Designing a minibinder for an IS200/IS605 family transposase

This site poses a mixed chemical problem. Hydrophobic side chains on the target lie beside loops with exposed backbone and a scattering of charges, so a binder has to cover nonpolar surface without burying polar groups that lack a partner. The target is an IS200/IS605 family transposase from Actinomycetes, and the binder is a helical protein of 94 residues.

Target sequence: MDQETVVRPEKPPVWRCEAELVFVTKVHGVVFTEAVRTDCERIVRDVCDDFHVKLVTFTSGDDHVALRVSYPPTVQVSKLVNSLKGVSSRHLRRLHPELLEPFLWEGRLWSRSYFCGTVGPGDLDREIAAYLDSQHRSGSRLSALDDSMTAPARKVGP

Starting binder: SREERRREVLEEIIRALARLIIRYIENGENKEELELLMEVAREANKALHGDESEVEPLEEKFEQVIEEFEENGFSPEAAEILESMKQLLRDFIQ

The predicted pose of the binder on its target:
Amino acid sequence: MDQETVVRPEKPPVWRCEAELVFVTKVHGVVFTEAVRTDCERIVRDVCDDFHVKLVTFTSGDDHVALRVSYPPTVQVSKLVNSLKGVSSRHLRRLHPELLEPFLWEGRLWSRSYFCGTVGPGDLDREIAAYLDSQHRSGSRLSALDDSMTAPARKVGP
Amino acid sequence: SREERRREVLEEIIRALARLIIRYIENGENKEELELLMEVAREANKALHGDESEVEPLEEKFEQVIEEFEENGFSPEAAEILESMKQLLRDFIQ
Repeated sequence: MDQETVVRPEKPPVWRCEAELVFVTKVHGVVFTEAVRTDCERIVRDVCDDFHVKLVTFTSGDDHVALRVSYPPTVQVSKLVNSLKGVSSRHLRRLHPELLEPFLWEGRLWSRSYFCGTVGPGDLDREIAAYLDSQHRSGSRLSALDDSMTAPARKVGP
Repeated sequence: SREERRREVLEEIIRALARLIIRYIENGENKEELELLMEVAREANKALHGDESEVEPLEEKFEQVIEEFEENGFSPEAAEILESMKQLLRDFIQ
């Protein structure tokens, strides 16, 4: 029995493709203030829109961003990632030149690597954590700094 | 290797500087202190792009900025954090 797999001429395909994308900064220590994070999310959302990709969630940590995206099968994920990184790097550097300059590597904001994992029944959070660990080496000898120096991630309402 | 350790130490310092700078910006803390922190960050980035000969100028920058914190009565907490970063550099050197 043919399902609705013959869609090209008259019906769009039916799909559900979701992935988690994680980019890490090239230099550990990109300054993601609320302003930089807000700009980054806006820029990333605009790129997703251009690719006809839905940005489902956007989060940022000290040295990475994580995106949940919903994309059609015609999107090549590697091209989407390249555009997300390239466009965000250029625009953030234009918007925040003095703040970001000490935290770039040869003008680059992002590492060449990225994580891409499909959303499914597996333990994606564990895979993301392992990826981040592989990109950020062992614990800091400056550990006394972690609690008192962490910028407020976000306001939590009552 | 020693070059790998140099990069790891410098990246750790830069990460700590970024966290401190974020705190200053988000909390609207002292702008003169923030400017000094940015100077250290620029020197640390220069050291990261260079070789081992750039570590001593970075240590000197830490020393200079810590002295300015003490002379001007700036945040003792920030000065202590800067001392910890400087000590990490000294541990790498010898």

All structures here are computed, and every verdict on binding comes from assessing those models, with nothing measured.

At the start, the binder's first helix lies along the target loop from Val27 to Thr33 and touches target Phe103, while its second helix meets target Pro102 through Trp105. Mutations are always in the binder, and each design is built on, and compared with, the best design so far.

How is binding affected by mutating isoleucine 22 to valine, leucine 48 to glutamate and histidine 49 to aspartate?

Prediction: It becomes far less favourable. Originally, binder Ile22 touches target Val31, while binder Leu48 and His49 both lie against target Trp105. The mutant cannot be placed on the target reliably. Two new negative charges beside an aromatic ring are a plausible cause, though the mutations are not tested separately here.

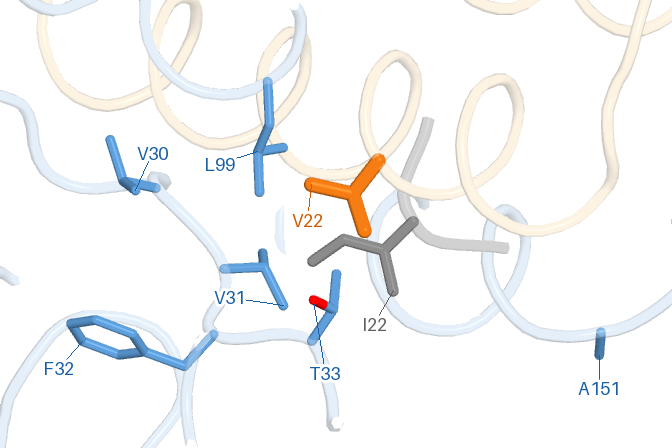
Isoleucine 22 to valine near target Val30, Val31 and Thr33, with the old side chain gray, the new one orange and target residues blue. Throughout, dashed lines are the polar contacts of just the one model drawn; the description keeps to bonds found in a majority of the models.

Could mutating glutamate 11 to aspartate, alanine 18 to arginine and leucine 48 to tyrosine strengthen binding?

Prediction: Yes, it likely does. Binder Ala18 touches only target Gly29 and Phe103, whereas arginine also reaches Val27 and Leu99 and hydrogen bonds to the backbone of target His28, Val30 and Leu99. Arginine suits such a spot, with a stem that packs and a tip that donates to carbonyls.

As the binder shifts, its Asp11 turns a simple contact with target His28 into a hydrogen bond. Its Tyr48 trades target Val27 and Trp105 for contact with His28 and a hydrogen bond to Arg137. The three mutations share the credit, and all carry forward.

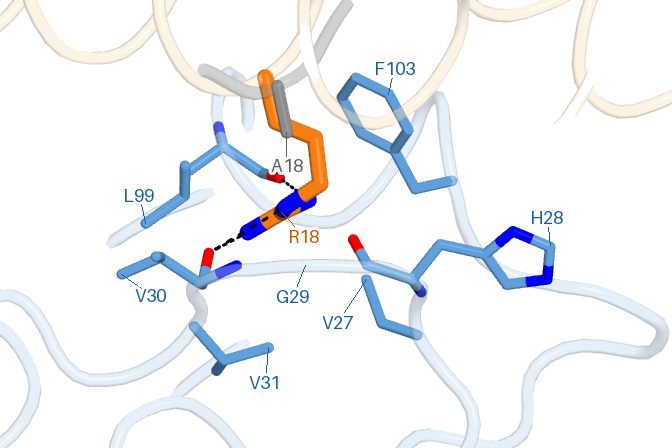
Alanine 18 to arginine, with target Val27 through Val31, Leu99 and Phe103.

Would mutating methionine 38 to glutamine be expected to raise or lower binding?

Prediction: Lower it greatly, most likely. Binder Met38 rests on target Glu98 and Pro102. Glutamine keeps the proline contact and hydrogen bonds to the Glu98 backbone, but the binder moves, and its Arg18 loses the bond to the target His28 backbone. A new hydrogen bond seems a poor trade for nonpolar packing here.

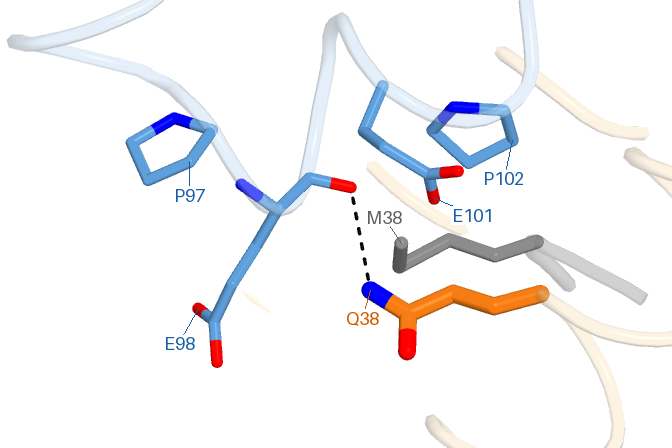
Methionine 38 to glutamine beside target Glu98, Glu101 and Pro102.

Does mutating isoleucine 21 to valine raise binding?

Prediction: It does. Both side chains touch target Phe103, and binder Asn45 even loses a hydrogen bond to that residue's backbone, so the contacts do not account for the gain. The smaller side chain may simply fit the ring more comfortably. Val21 joins the best design so far.

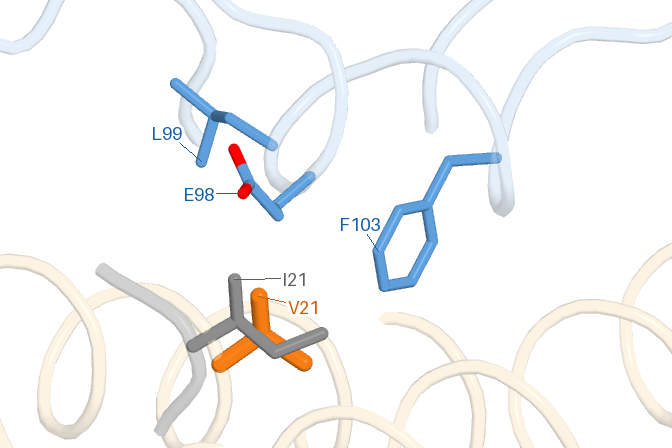
Isoleucine 21 to valine, with target Glu98, Leu99 and Phe103.

For tighter binding, is it worth mutating alanine 16 to glycine, arginine 18 to phenylalanine and arginine 19 to valine?

Prediction: No, it probably binds far worse. Binder Phe18 touches target Val30 and Phe103 but cannot make arginine's hydrogen bonds. Binder positions 16 and 19 lose their faint contacts with target Leu142 and Met149, and the binder shifts. The missing bonds are a likely cause, although glycine and valine could also weaken the helix.

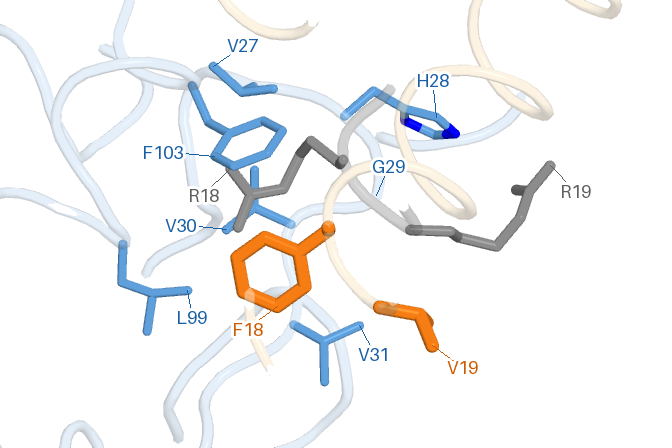
Arginine 18 to phenylalanine and arginine 19 to valine, with target Val27 through Val31 and Phe103.

Is it harmful or helpful to mutate arginine 18 to methionine, valine 21 to threonine and isoleucine 25 to valine?

Prediction: Harmful, apparently. Binder Met18 lies against target Gly29, Val30, Val31 and Phe103, imitating arginine's stem without its hydrogen bonds. Binder Thr21 still meets target Phe103 but brings a hydroxyl to a nonpolar contact, and binder Val25 keeps target Leu99 while losing Glu98. Any of these could contribute.

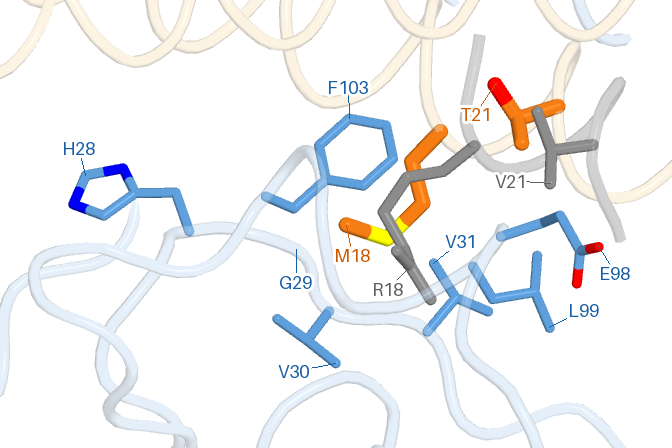
Arginine 18 to methionine and valine 21 to threonine, with target Gly29, Val30, Val31 and Phe103.

What happens to binding on mutating isoleucine 22 to leucine, tyrosine 48 to serine and isoleucine 81 to threonine?

Prediction: It goes down steeply. Binder Leu22 keeps target Thr33 and Leu99 but loses Val30. Binder Ser48 no longer reaches target His28, binder Thr81 leaves target Met149, and the binder settles differently. Packing thins in several places at once, so the blame cannot be assigned to one.

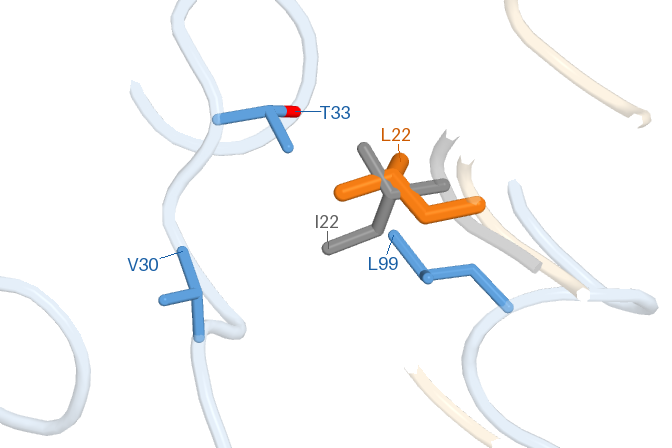
Isoleucine 22 to leucine among target Val30, Thr33 and Leu99.

Could mutating histidine 49 to valine boost binding?

Prediction: No, it likely reduces binding severely. Binder His49 lies against target Trp105, and with valine there is no dependable model of the complex. A short, branched side chain presumably cannot replace a flat ring against tryptophan. This also makes aspartate 49 a stronger suspect in the first design.

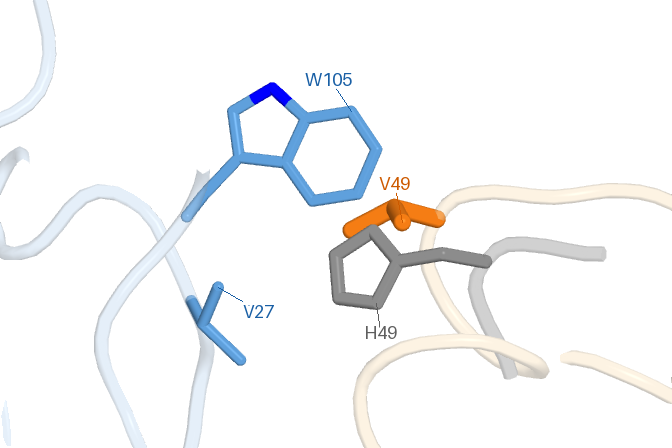
Histidine 49 to valine, with target Val27 and Trp105.

Should mutating arginine 18 to glutamine, alanine 41 to leucine and glutamate 77 to glutamine raise or lower binding?

Prediction: Lower it by a wide margin, most likely. Beforehand, binder Arg18 bonds to the target backbone, binder Ala41 touches target Phe103, and binder Glu77 only grazes target Ser148. Afterwards, the binder has no convincing placement. Glutamine may be too short at position 18, or leucine too large at 41.

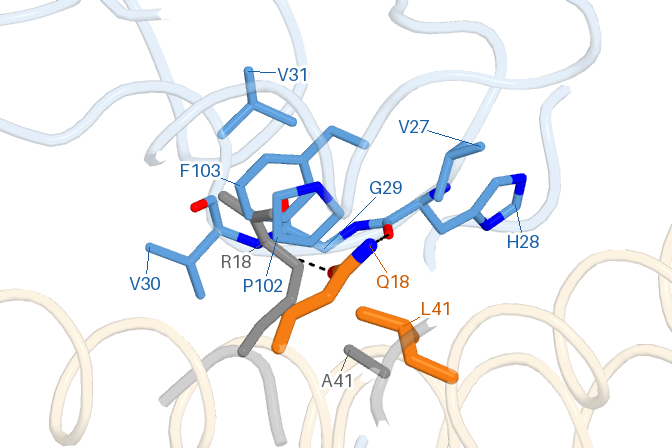
Arginine 18 to glutamine and alanine 41 to leucine, with target Val27 through Val31, Pro102 and Phe103.

Is binding raised by mutating alanine 41 to tyrosine, histidine 49 to valine and isoleucine 81 to tryptophan?

Prediction: It isn't; it falls drastically. The original residues touch target Phe103, Trp105 and Met149, respectively, and the mutant yields no trustworthy complex. Valine 49 has the same effect alone, so this design says little about the two added aromatic rings.

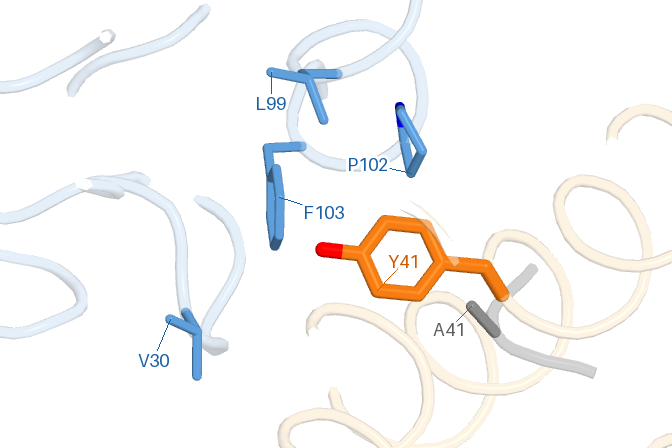
Alanine 41 to tyrosine, with target Leu99, Pro102 and Phe103.

Is the arginine 19 to histidine variant worth making for tighter binding?

Prediction: Probably not; binding looks unchanged. Binder Arg19 only brushes target Leu142 and Met149, and histidine makes no lasting contact. Although the binder shifts, this position seems to have little to lose. Arg19 stays.

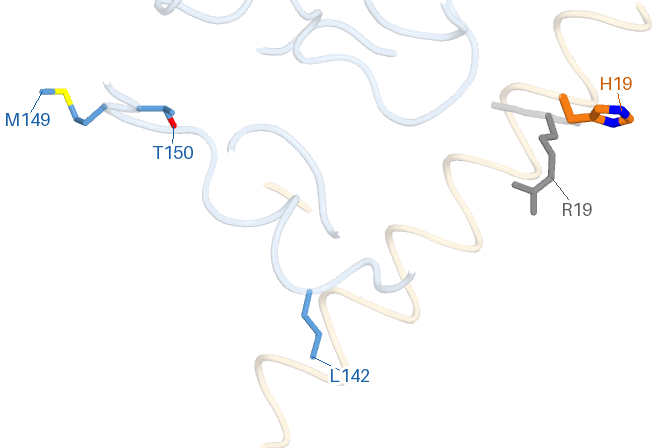
Arginine 19 to histidine near target Leu142, Met149 and Thr150.

Is mutating tyrosine 48 to arginine helpful or harmful?

Prediction: Harmful, apparently. Binder Tyr48 rests against target His28, while arginine finds no stable partner. The binder moves, and its Asp11 hydrogen bond and Ile14 contact with that histidine disappear too. The tyrosine ring may help hold this whole cluster together.

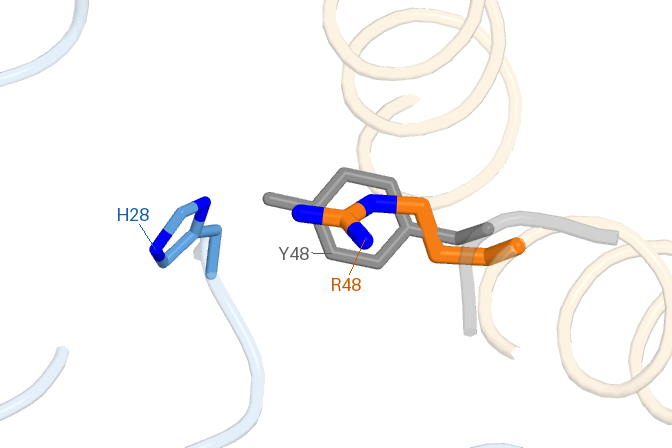
Tyrosine 48 to arginine beside target His28.

How does binding respond to mutating alanine 16 to lysine, asparagine 27 to serine and lysine 46 to proline?

Prediction: It drops sharply, and no reliable binding arrangement emerges. Binder Ala16 skims target Leu142 and Met149, binder Lys46 skims target Trp105, and binder Asn27 has no regular partner, so lost contacts explain little. Proline is the chief suspect, since it could distort the helix that carries binder Asn45, Tyr48 and His49.

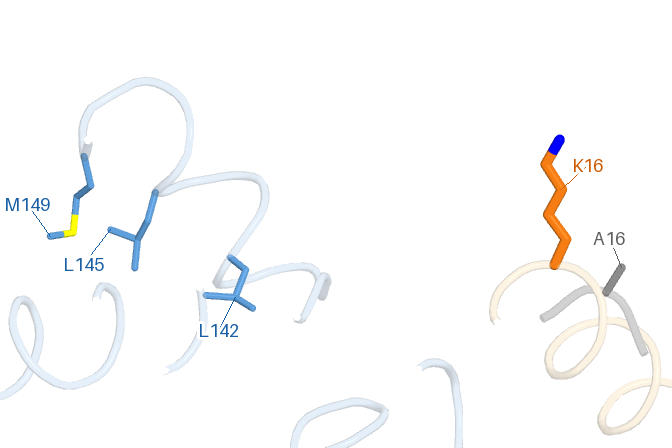
Alanine 16 to lysine near target Leu142, Leu145 and Met149.

Might mutating isoleucine 14 to leucine, isoleucine 25 to valine and valine 55 to leucine tighten binding?

Prediction: Yes, it likely does. Binder Leu14 keeps the contacts with target His28 and Phe103, binder Val25 keeps target Leu99 but not Glu98, and binder position 55 remains off the interface. Binder Arg18 stops packing against target Leu99. With no new contact to explain the gain, subtler fit or better helix formation by leucine may be responsible. All three mutations carry forward.

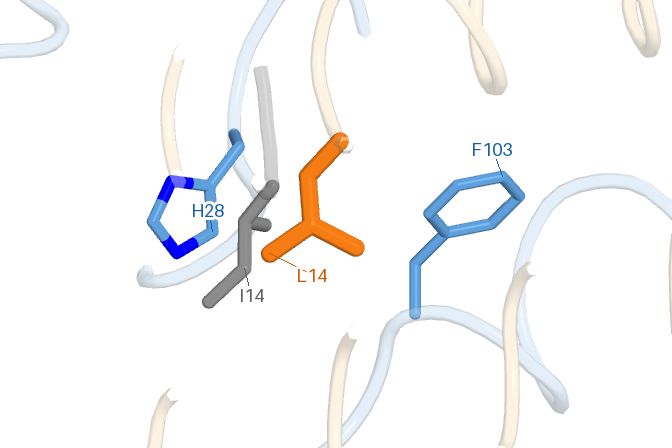
Isoleucine 14 to leucine, with target His28 and Phe103.

Is mutating aspartate 91 to serine expected to raise or lower binding?

Prediction: Neither; it likely leaves binding about the same. Binder Asp91 forms a salt bridge with target Arg141 in the starting design, but by now it has no consistent partner, and serine finds none either. Asp91 stays.

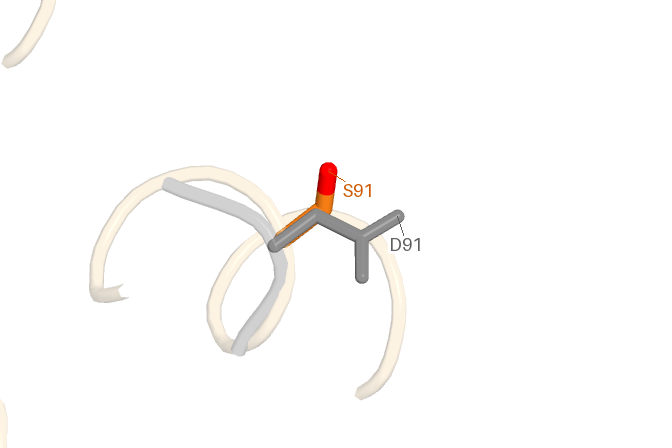
Aspartate 91 to serine, with the old binder laid onto the new pose and no target residue close enough to draw.

Does mutating glutamate 8 to glutamine, arginine 15 to tyrosine and methionine 38 to glycine improve binding?

Prediction: It doesn't; it lowers it. Binder position 8 stays clear of the target, and binder Tyr15 adds target Leu142 to the existing His28 and Gly29 contacts. However, binder Gly38 loses target Glu98 and scarcely reaches Pro102, and in the shifted complex binder Arg42 loses its salt bridge to target Glu101. This fits the earlier sign that methionine's packing matters, without isolating it.

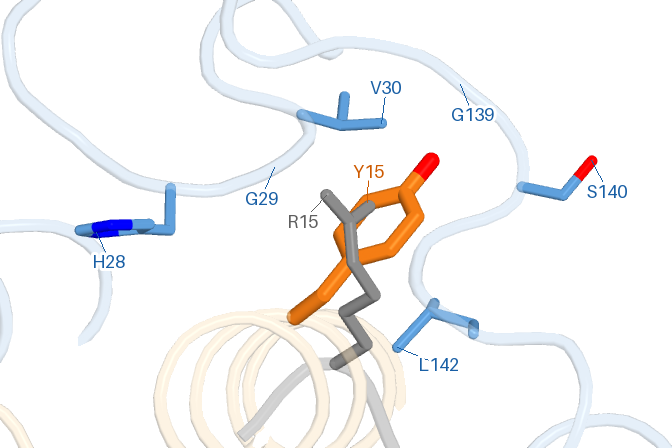
Arginine 15 to tyrosine, with target His28, Gly29 and Leu142.

Would the alanine 41 to leucine variant be worth making to tighten binding?

Prediction: No, it probably binds much worse. Binder Ala41 sits against target Phe103, and with leucine the complex cannot be modelled with confidence. The space seems to admit little more than a methyl group. This mutation may therefore be enough to explain the earlier loss when it accompanied glutamines 18 and 77.

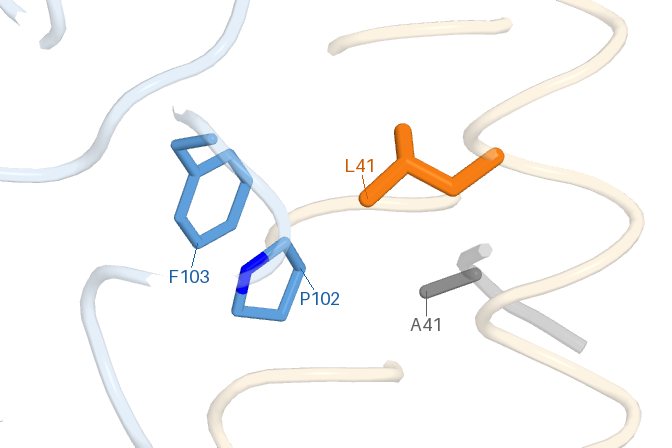
Alanine 41 to leucine beside target Pro102 and Phe103.

The best design overall is the one that introduces Leu14, Val25 and Leu55 into the binder, on top of Asp11, Arg18, Tyr48 and Val21. It is predicted to bind far better than the start, and its interface is modelled with confidence.

Final binder: SREERRREVLDEILRALRRLVIRYVENGENKEELELLMEVAREANKAYHGDESELEPLEEKFEQVIEEFEENGFSPEAAEILESMKQLLRDFIQ

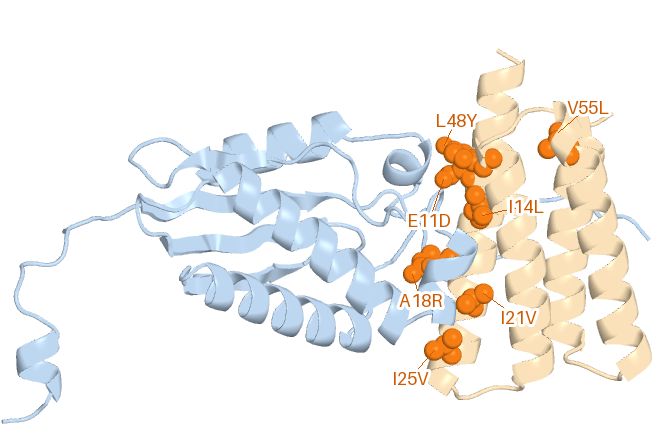
The final complex, with the target pale blue, the binder pale orange and side chains that differ from the start as orange spheres.

The predictions favour a snug nonpolar cradle for target Phe103, built from binder Leu14, Leu17, Val21 and a small Ala41, with binder Ile22 and Val25 covering target Leu99. They favour arginine at binder position 18, where it packs and bonds to the backbone of target Val30 and Leu99, although it is never tested alone. Target His28 is best served by binder Asp11 and the ring of Tyr48. Along the second binder helix, the preferred set is Met38 against target Pro102, Arg42 paired with target Glu101, Asn45 bonding to target backbone, and the ring of His49 against target Trp105.

The same predictions argue against bulk at binder position 41, a polar or missing side chain at 38, replacing the rings at 48 and 49, and probably proline within the second helix. Binder positions 19 and 91 appear to matter little.